Q: What is the starting design, and how does it sit on its target?

The target, an AB hydrolase-1 domain-containing protein from Pseudomonadota: MQAILVHGMGRTPLSMLLLARRLRAKGIEPALFGYSAALEGWERCRTRLRRFIEMRLSDGNFVAIGHSLGCVLIRAVAADLQIKPRACFFLAPPAVEPHVA

The starting antibody Fv, numbered sequentially along each chain: VH: EVQLLESGGGLVQPGGSLRLSCAASGLSEKVPGSTWVRQAPGKGLEWVSGIIAYGGYIYYADSVKGRFTISRDNSKNTLYLQMNSLRAEDTAVYYCAKRPRLASPFDYWGQGTLVTVSS VL: DIQMTQSPSSLSASVGDRVTITCRSSQGISDYLAWYQQKPEKAPQSLIYAADELESGVPSRFSGSGSGTDFTLTISNLQPEDFATYYCQQSKKPPYTFGGGTKVEIK

The predicted pose of the binder on its target:
């Protein structure tokens, strides 16, 4: 089982490091994605996340975990993925309930 | 090191059958795509069939649909192509090709096995 | 099925030249486009994936560009070892069709 972790606005991948350590302790292999919507633009962030996921999947069995803006990015990318995540977990999403992709 | 080894090619009469094998080593059986690609003498590459989405879907080119059957044996990490009702236009070198990641091209190719369909 | 139209079918060039090969898809394929090099009596080898990402170990004189339907492979500073046939392939939707190939001949 792999997990893709997407941080929130104004944050870095390090903000999810404790969660990544907890997942690894449970046998789930985490991958932390880093982006800046302000510096890159939204469409580049979407393309980079899609490529990041598709380059790292080993058996297609994964979950996506987002915090804040990262939840919005995961939802935007999920429509473009060749393989859907088994589940999406959204931590403190902006005004929208988490969805399973 | 990853190696793909095709076998089972040869000379066969029209209407005959052959079964091709592709044994893989150094590569997981859980790959997003395992495919057969053929190349007729002096011609370009033609995608024939594949097991894609980590085994979730099987596809065939229209030119072979109904005559060819792709399968695999995960315990042997081996891909098969059962070719029935062979025609002269099926004469080609048949390659096994595998992609290690969804974003990857088909990075791994075997050496090819020649199938000749002739009276 | 997504048709891949590749041009030119052949070209001749000198060592040191810049050559350009184009590939057009009949439908939008985003960046799901790869380029392969094939030398005589050898299996194809991957050069570029995701339209513009260079495979590990591929010389930097190779580059790819494009998105959607129009794609380009460029070889700058052509070398004798670049004599080969080049193919594009889409991986958006099966069947994963190839272009017709471009044979690059060194003058």
């Amino acid at each position: 089982m792999q997990a893709i972790l997407v941080h929130g606005m104004g944050r870095t991948p390090l903000s999810m490091l404790l969660l990544a350590r907890r997942l690894r302790a449970k046998g789930i292999e985490p991958a932390l994605f880093g982006y800046s919507a302000a510096l890159e633009g939204w469409e580049r962030c979407r393309t980079r996340l899609r490529r990041f996921i598709e380059m790292r999947l080993s058996d297609g069995n994964f979950v996506a975990i987002g915090h804040s803006l990262g939840c919005v990015l995961i939802r935007a990318v999920a429509a473009d993925l060749q393989i859907k995540p088994r589940a999406c977990f959204f931590l403190a999403p902006p005004a929208v309930e988490p969805h399973v992709a | 090191e990853v190696q793909l080894l095709e076998s089972g090619g040869g000379l066969v009469q029209p209407g005959g059958s052959l079964r091709l094998s592709c044994a893989a080593s150094g590569l997981s059986e859980k790959v997003p795509g395992s495919t057969w690609v053929r190349q007729a003498p002096g011609k370009g590459l033609e995608w024939v069939s594949g097991i894609i989405a980590y085994g979730g879907y099987i596809y065939y080119a229209d030119s072979v649909k109904g005559r060819f059957t792709i399968s695999r044996d995960n315990s042997k990490n081996t891909l098969y192509l059962q070719m029935n009702s062979l025609r002269a236009e099926d004469t080609a070198v048949y390659y096994c090709a595998k992609r290690p990641r969804l974003a990857s091209p088909f990075d791994y190719w075997g050496q090819g096995t020649l199938v000749t369909v002739s009276s | 099925d997504i048709q891949m139209t590749q041009s030119p079918s052949s070209l001749s060039a000198s060592v040191g030249d810049r050559v350009t090969i184009t590939c057009r898809s009949s439908q939008g394929i985003s960046d799901y486009l790869a380029w392969y090099q094939q030398k005589p009596e050898k299996a194809p080898q991957s050069l570029i994936y995701a339209a513009d990402e260079l495979e590990s170990g591929v010389p930097s004189r190779f580059s790819g560009s494009g998105s959607g339907t129009d794609f380009t492979l460029t070889i700058s500073n052509l070398q004798p070892e670049d004599f080969a046939t080049y193919y594009c392939q889409q991986s958006k939707k099966p069947p994963y069709t190839f272009g017709g190939g471009t044979k690059v001949e060194i003058k």

A: Every structure and outcome here is a prediction, with no measured affinity behind it. VL Asp31, Asp52 and Glu53 form salt bridges with target Arg51, and Asp31 also with Arg50. VL Tyr32 hydrogen-bonds to Arg50 and Glu54 on that same target helix. CDR-H3 meets Glu54 and Met55, while CDR-H1 and CDR-H2 cover the following target loop, Leu57 to Gly60.

Q: The first trial changes VH tyrosine 54 to arginine, VH leucine 102 to tyrosine and VL serine 91 to threonine. What happens?

A: It ranks about the same, so the start remains the best design so far. VH Tyr102 adds backbone hydrogen bonds to target Leu57 and Gln82, but VH Arg54 covers less of the target loop than tyrosine does. Gains and losses may cancel.

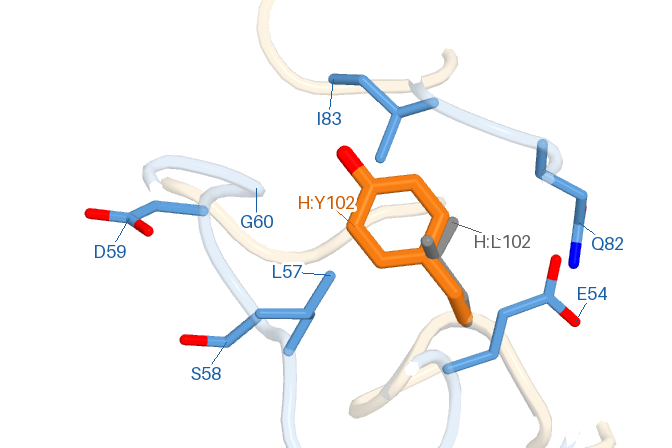
VH leucine 102 to tyrosine near target Glu54, Leu57 and Gln82, with the old side chain gray, the new one orange and target residues blue. The close-ups each come from a single predicted structure, whose polar contacts are dashed; a bond that most other predictions lack is treated as absent in the text.

Q: What about VH arginine 99 to glycine, with VL tyrosine 49 to phenylalanine, aspartate 52 to tyrosine and glutamate 53 to aspartate?

A: The variant ranks far worse, with no reliable placement on the target. Of the CDR-L2 acids paired with target Arg51, one loses its charge and the other is shortened. That is a plausible cause, though no substitution is isolated.

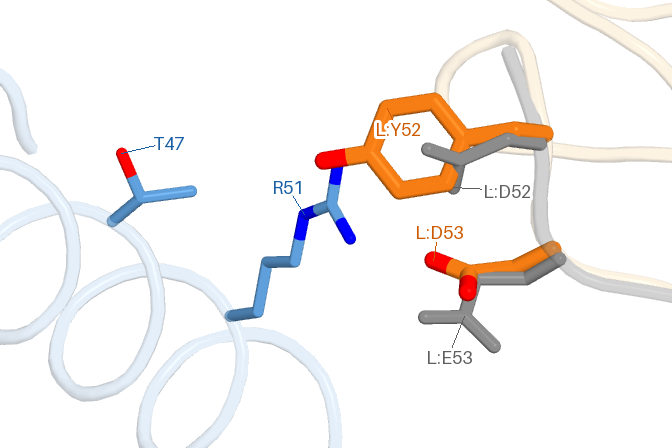
VL aspartate 52 to tyrosine and glutamate 53 to aspartate, overlaid on the earlier pose beside target Thr47 and Arg51.

Q: And VH lysine 30 to asparagine, VH alanine 103 to leucine and VL lysine 92 to arginine?

A: This ranks better and becomes the best design so far. In CDR-H3, Leu103 keeps the backbone hydrogen bond to target Glu54 and extends its packing from Glu54 and Met55 to Arg51. VH Asn30 still lies against target Asp59, and VL Arg92 grazes Gln82. Leucine's added nonpolar surface may help, but the credit is shared.

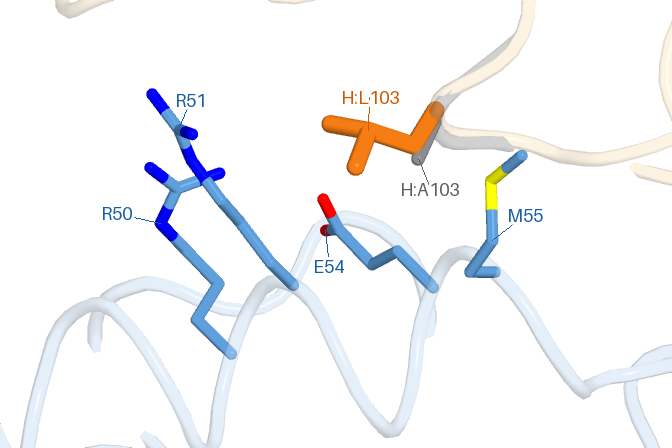
VH alanine 103 to leucine beside target Arg51, Glu54 and Met55.

Q: On that design, how do VH leucine 103 to phenylalanine, VH serine 104 to threonine, VL tyrosine 32 to isoleucine and VL serine 91 to arginine fare?

A: They rank far worse, and the binding mode becomes uncertain. Isoleucine cannot make VL Tyr32's hydrogen bonds to target Arg50 and Glu54, though any of the other substitutions could contribute.

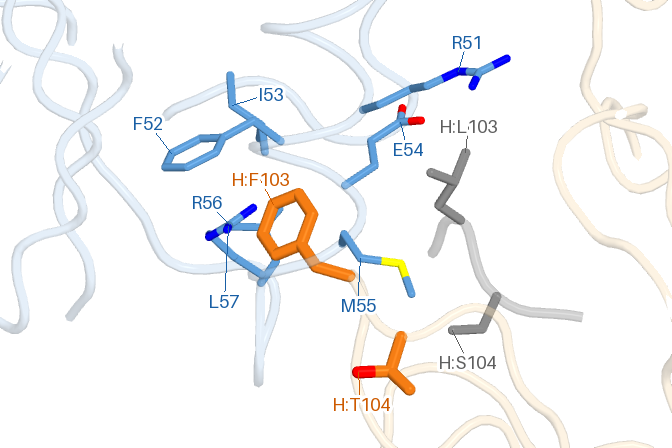
VH leucine 103 to phenylalanine and serine 104 to threonine, overlaid on the earlier pose near target Arg51, Glu54 and Met55.

Q: What does VH proline 32 to tyrosine do alone?

A: It ranks better and is carried forward. The CDR-H1 proline makes no lasting contact, whereas tyrosine rests on target Ser58. VH Asn30 and Leu102 gain backbone hydrogen bonds to Ser58 and Leu57, respectively, while VH Tyr54 lets go of both. The larger ring and freer backbone seem to reseat the antibody on this loop.

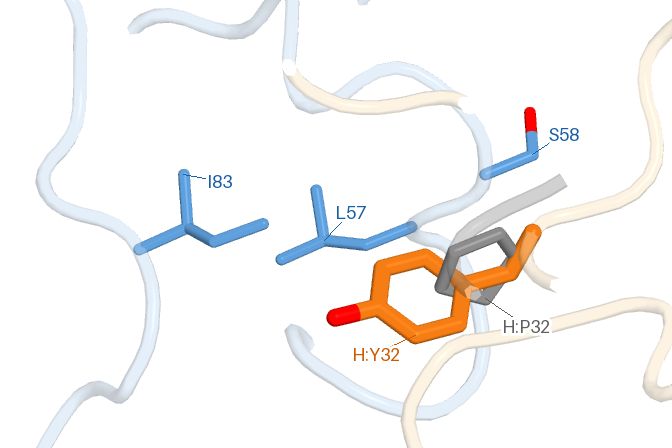
VH proline 32 to tyrosine near target Leu57, Ser58 and Ile83.

Q: And on the other chain, VL tyrosine 32 to valine?

A: The design ranks far worse and has no dependable pose. This CDR-L1 tyrosine hydrogen-bonds to target Arg50 and Glu54 and lies against Gln82. Valine is short and nonpolar, so the site probably needs both reach and a polar group.

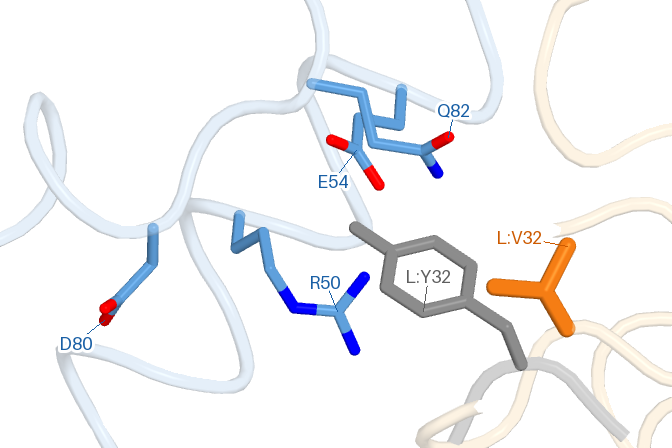
VL tyrosine 32 to valine near target Arg50, Glu54 and Gln82.

Q: Next come VH valine 31 to threonine, isoleucine 58 to threonine and proline 100 to leucine. How do they compare?

A: They rank worse than the best design so far. All three positions make little or no target contact before or after, so direct contacts explain little. VH Asn30 does lose its hydrogen bond to target Ser58, perhaps through a shift in loop shape.

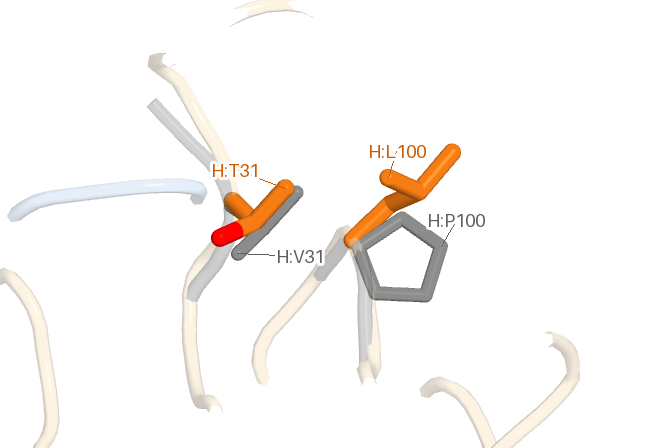
VH proline 100 to leucine and valine 31 to threonine, with no target residue close enough to draw.

Q: What follows from VH tyrosine 32 to lysine, VL serine 30 to glycine and VL tyrosine 49 to arginine?

A: A far worse ranking, with no convincing complex. Flexible, charged side chains replace the VH ring on target Ser58 and the VL framework ring on Met55. Losing that packing may be responsible.

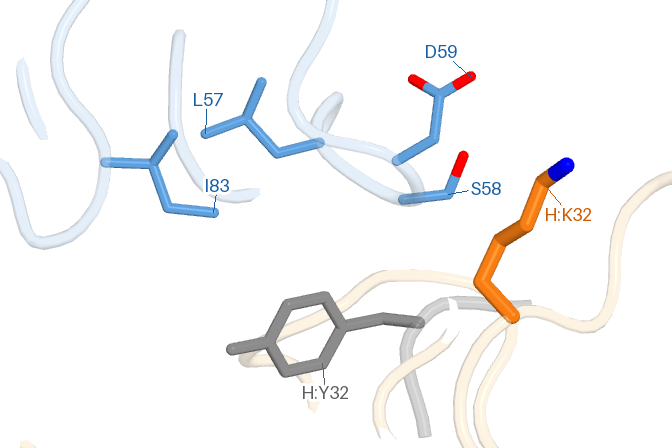
VH tyrosine 32 to lysine, overlaid on the earlier pose near target Ser58, Asp59 and Ile83.

Q: How about VH tyrosine 54 to phenylalanine, VH leucine 102 to tryptophan and VL aspartate 52 to serine?

A: This also ranks far worse, leaving the pose unresolved. Serine gives up the salt bridge to target Arg51, and tryptophan may fit poorly where leucine sits among target Glu54, Leu57, Gln82 and Ile83. These effects cannot be separated.

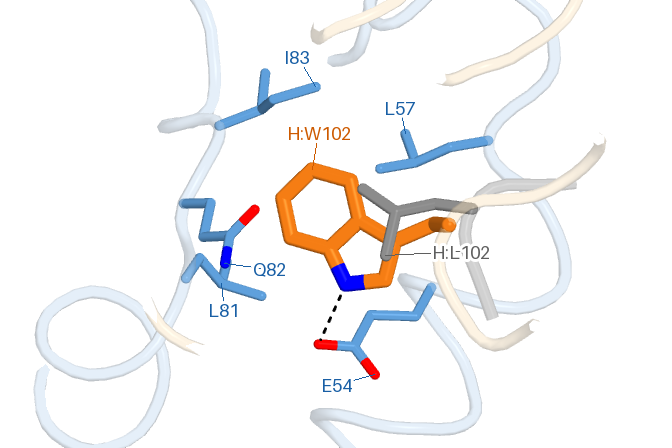
VH leucine 102 to tryptophan among target Glu54, Leu57, Gln82 and Ile83.

Q: And VH proline 100 to phenylalanine, VH leucine 102 to threonine, VL tyrosine 32 to leucine and VL aspartate 52 to asparagine?

A: The set ranks far worse, and no trustworthy pose emerges. It removes both VL Tyr32's hydrogen-bonding side chain and VL Asp52's charge, so it says little about the VH substitutions.

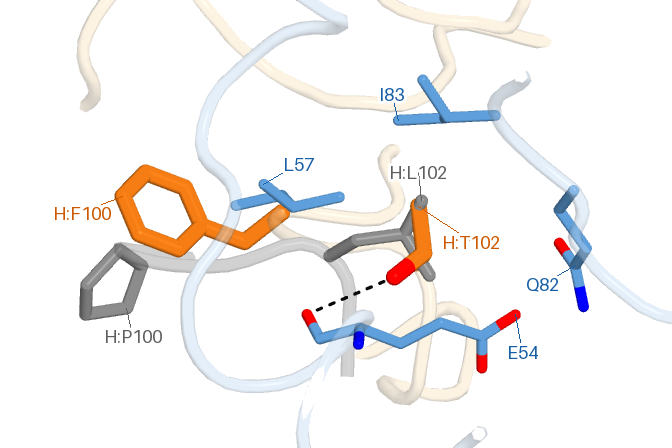
VH leucine 102 to threonine and proline 100 to phenylalanine near target Glu54, Leu57 and Ile83.

Q: What if VH leucine 102 to histidine, leucine 103 to tryptophan and serine 104 to tyrosine accompany VL alanine 50 to serine?

A: That ranks far worse, without a settled position on the target. Three consecutive rings may crowd CDR-H3 where its backbone bonds to target Glu54 and Leu57. VL Ala50, which touches target Arg51, changes too.

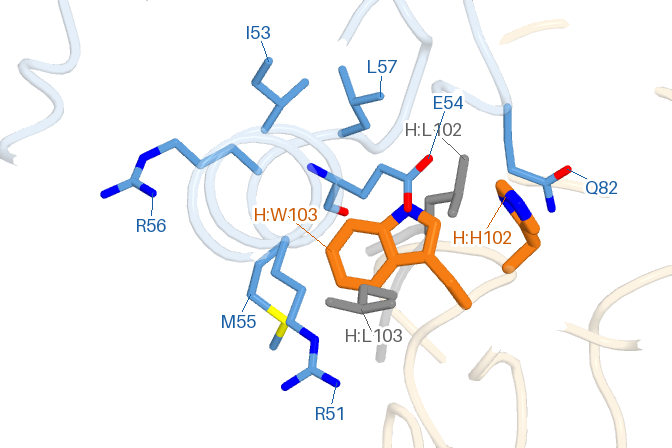
VH leucine 102 to histidine and leucine 103 to tryptophan, overlaid on the earlier pose near target Glu54, Met55 and Leu57.

Q: Another trial combines VH tyrosine 54 to tryptophan, VH leucine 103 to tryptophan, VL tyrosine 32 to histidine and VL arginine 92 to glutamine. Where does it land?

A: It ranks worse, though it keeps a pose. VL His32 preserves the hydrogen bonds to target Arg50 and Glu54, as a polar ring can, and VH Trp54 spreads across the target loop. But VH Trp103 lacks the backbone bond to Glu54, and VH Asn30 and Tyr32 lose their hold on Ser58, which may outweigh the gains.

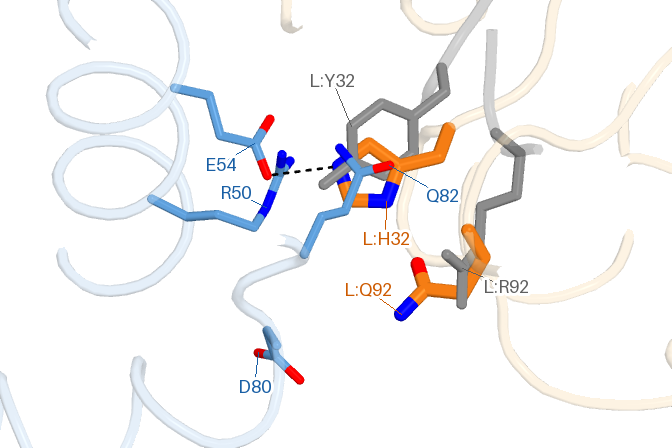
VL tyrosine 32 to histidine and arginine 92 to glutamine near target Arg50, Glu54, Asp80 and Gln82.

Q: What about VH leucine 103 to aspartate by itself?

A: It ranks far worse, with no credible docking. Leucine lies against target Arg51, Glu54 and Met55. Despite the nearby arginine, an acid probably suffers from being buried beside methionine and repelled by glutamate.

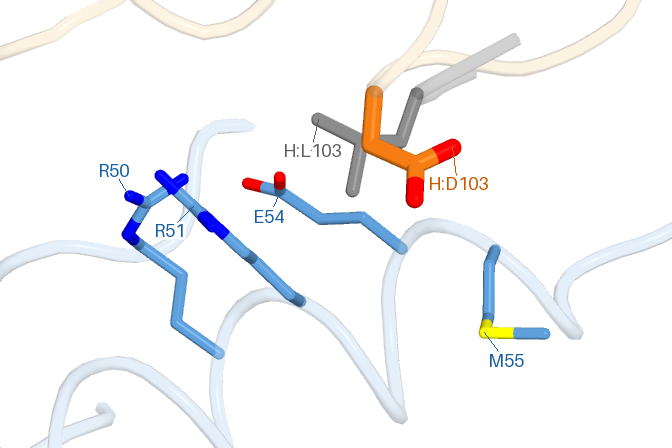
VH leucine 103 to aspartate beside target Arg51, Glu54 and Met55.

Q: And VH asparagine 30 to glycine alone?

A: The result ranks worse. The backbone hydrogen bond to target Ser58 fades to a slight touch. Glycine has the same backbone groups, so its flexibility may be what loosens this part of CDR-H1.

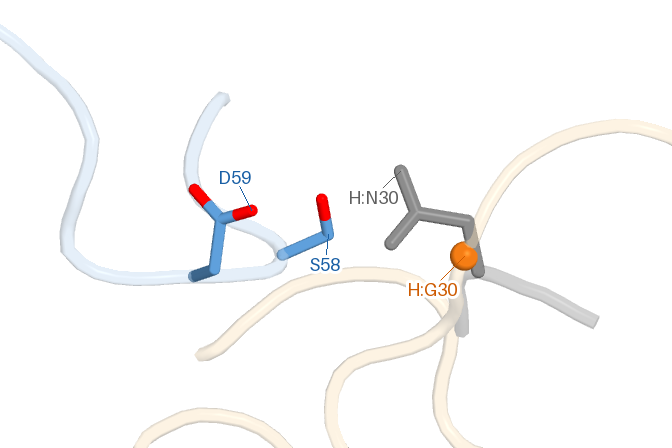
VH asparagine 30 to glycine near target Ser58 and Asp59.

Q: How do VH leucine 102 to asparagine, VH serine 104 to glutamate, VL serine 30 to alanine and VL alanine 50 to serine do?

A: Together they rank far worse, and the pose is in doubt. Asparagine replaces nonpolar packing on target Leu57 and Ile83, while glutamate brings charge near Met55. Either might hurt, but neither is tested alone.

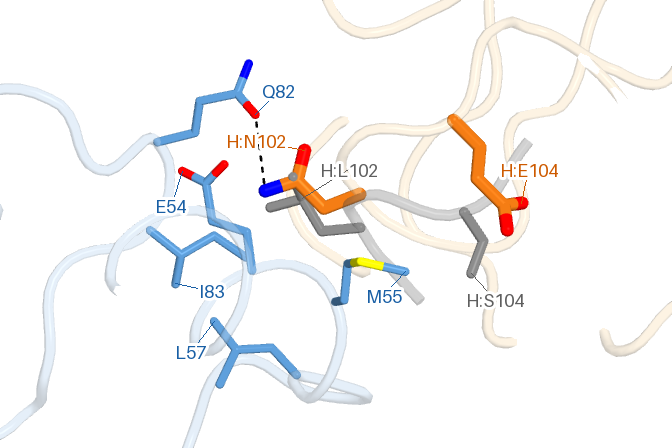
VH leucine 102 to asparagine and serine 104 to glutamate near target Glu54, Met55, Leu57 and Ile83.

Q: What about VH valine 31 to threonine, leucine 102 to alanine, proline 105 to glycine and aspartate 107 to alanine?

A: This ranks better and becomes the best design so far. VH Ala102 packs less widely than leucine but bonds backbone to backbone with both target Glu54 and Leu57. VH Tyr32 now reaches target Ile83, and VH Tyr54 reaches Gly60 and Gln82, although VL Tyr32 stops packing on Glu54. Alanine may make room for the VH rings, but VH positions 105 and 107, away from the target, could also reshape CDR-H3.

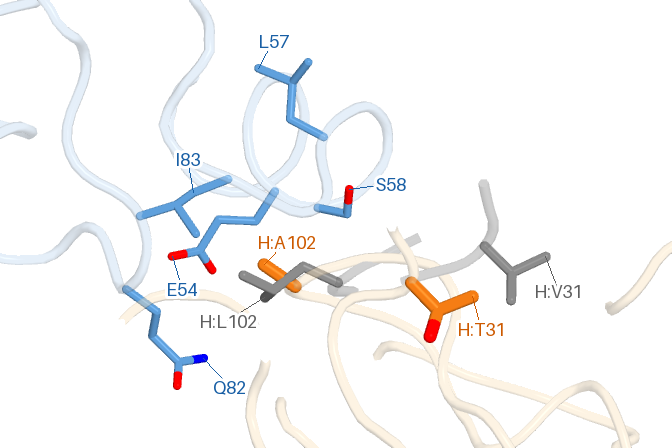
VH leucine 102 to alanine and valine 31 to threonine near target Glu54, Leu57, Ser58 and Ile83.

Q: Which design is best overall?

A: That last one, which ranks far better than the start and has a confidently predicted interface. It carries VH Asn30, Thr31, Tyr32, Ala102, Leu103, Gly105 and Ala107, plus VL Arg92.

Its sequence: VH: EVQLLESGGGLVQPGGSLRLSCAASGLSENTYGSTWVRQAPGKGLEWVSGIIAYGGYIYYADSVKGRFTISRDNSKNTLYLQMNSLRAEDTAVYYCAKRPRALSGFAYWGQGTLVTVSS VL: DIQMTQSPSSLSASVGDRVTITCRSSQGISDYLAWYQQKPEKAPQSLIYAADELESGVPSRFSGSGSGTDFTLTISNLQPEDFATYYCQQSRKPPYTFGGGTKVEIK

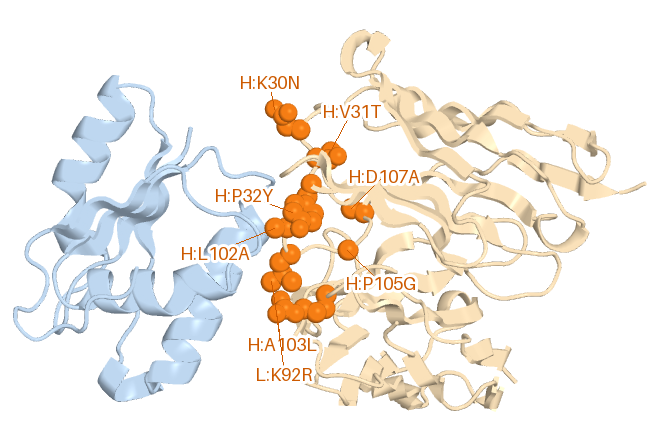
The whole final complex, with the target pale blue, the binder pale orange and side chains that differ from the start as orange spheres.

Q: What does this target want from a binder?

A: The predictions favor acids at VL 31, 52 and 53 facing target Arg50 and Arg51, and a hydrogen-bonding ring, preferably tyrosine, at VL 32. They favor tyrosine at VL 49 against Met55, and at VH 32 and 54 over the target loops containing Ser58 and Ile83. CDR-H3 does best with its backbone paired to Glu54 and Leu57, using alanine at 102 and leucine at 103.

Single substitutions argue against valine at VL 32, aspartate at VH 103 and glycine at VH 30, where asparagine is favored. Removing VL Asp52's charge or loading CDR-H3 with rings also looks unfavorable, though that evidence comes only from combined substitutions.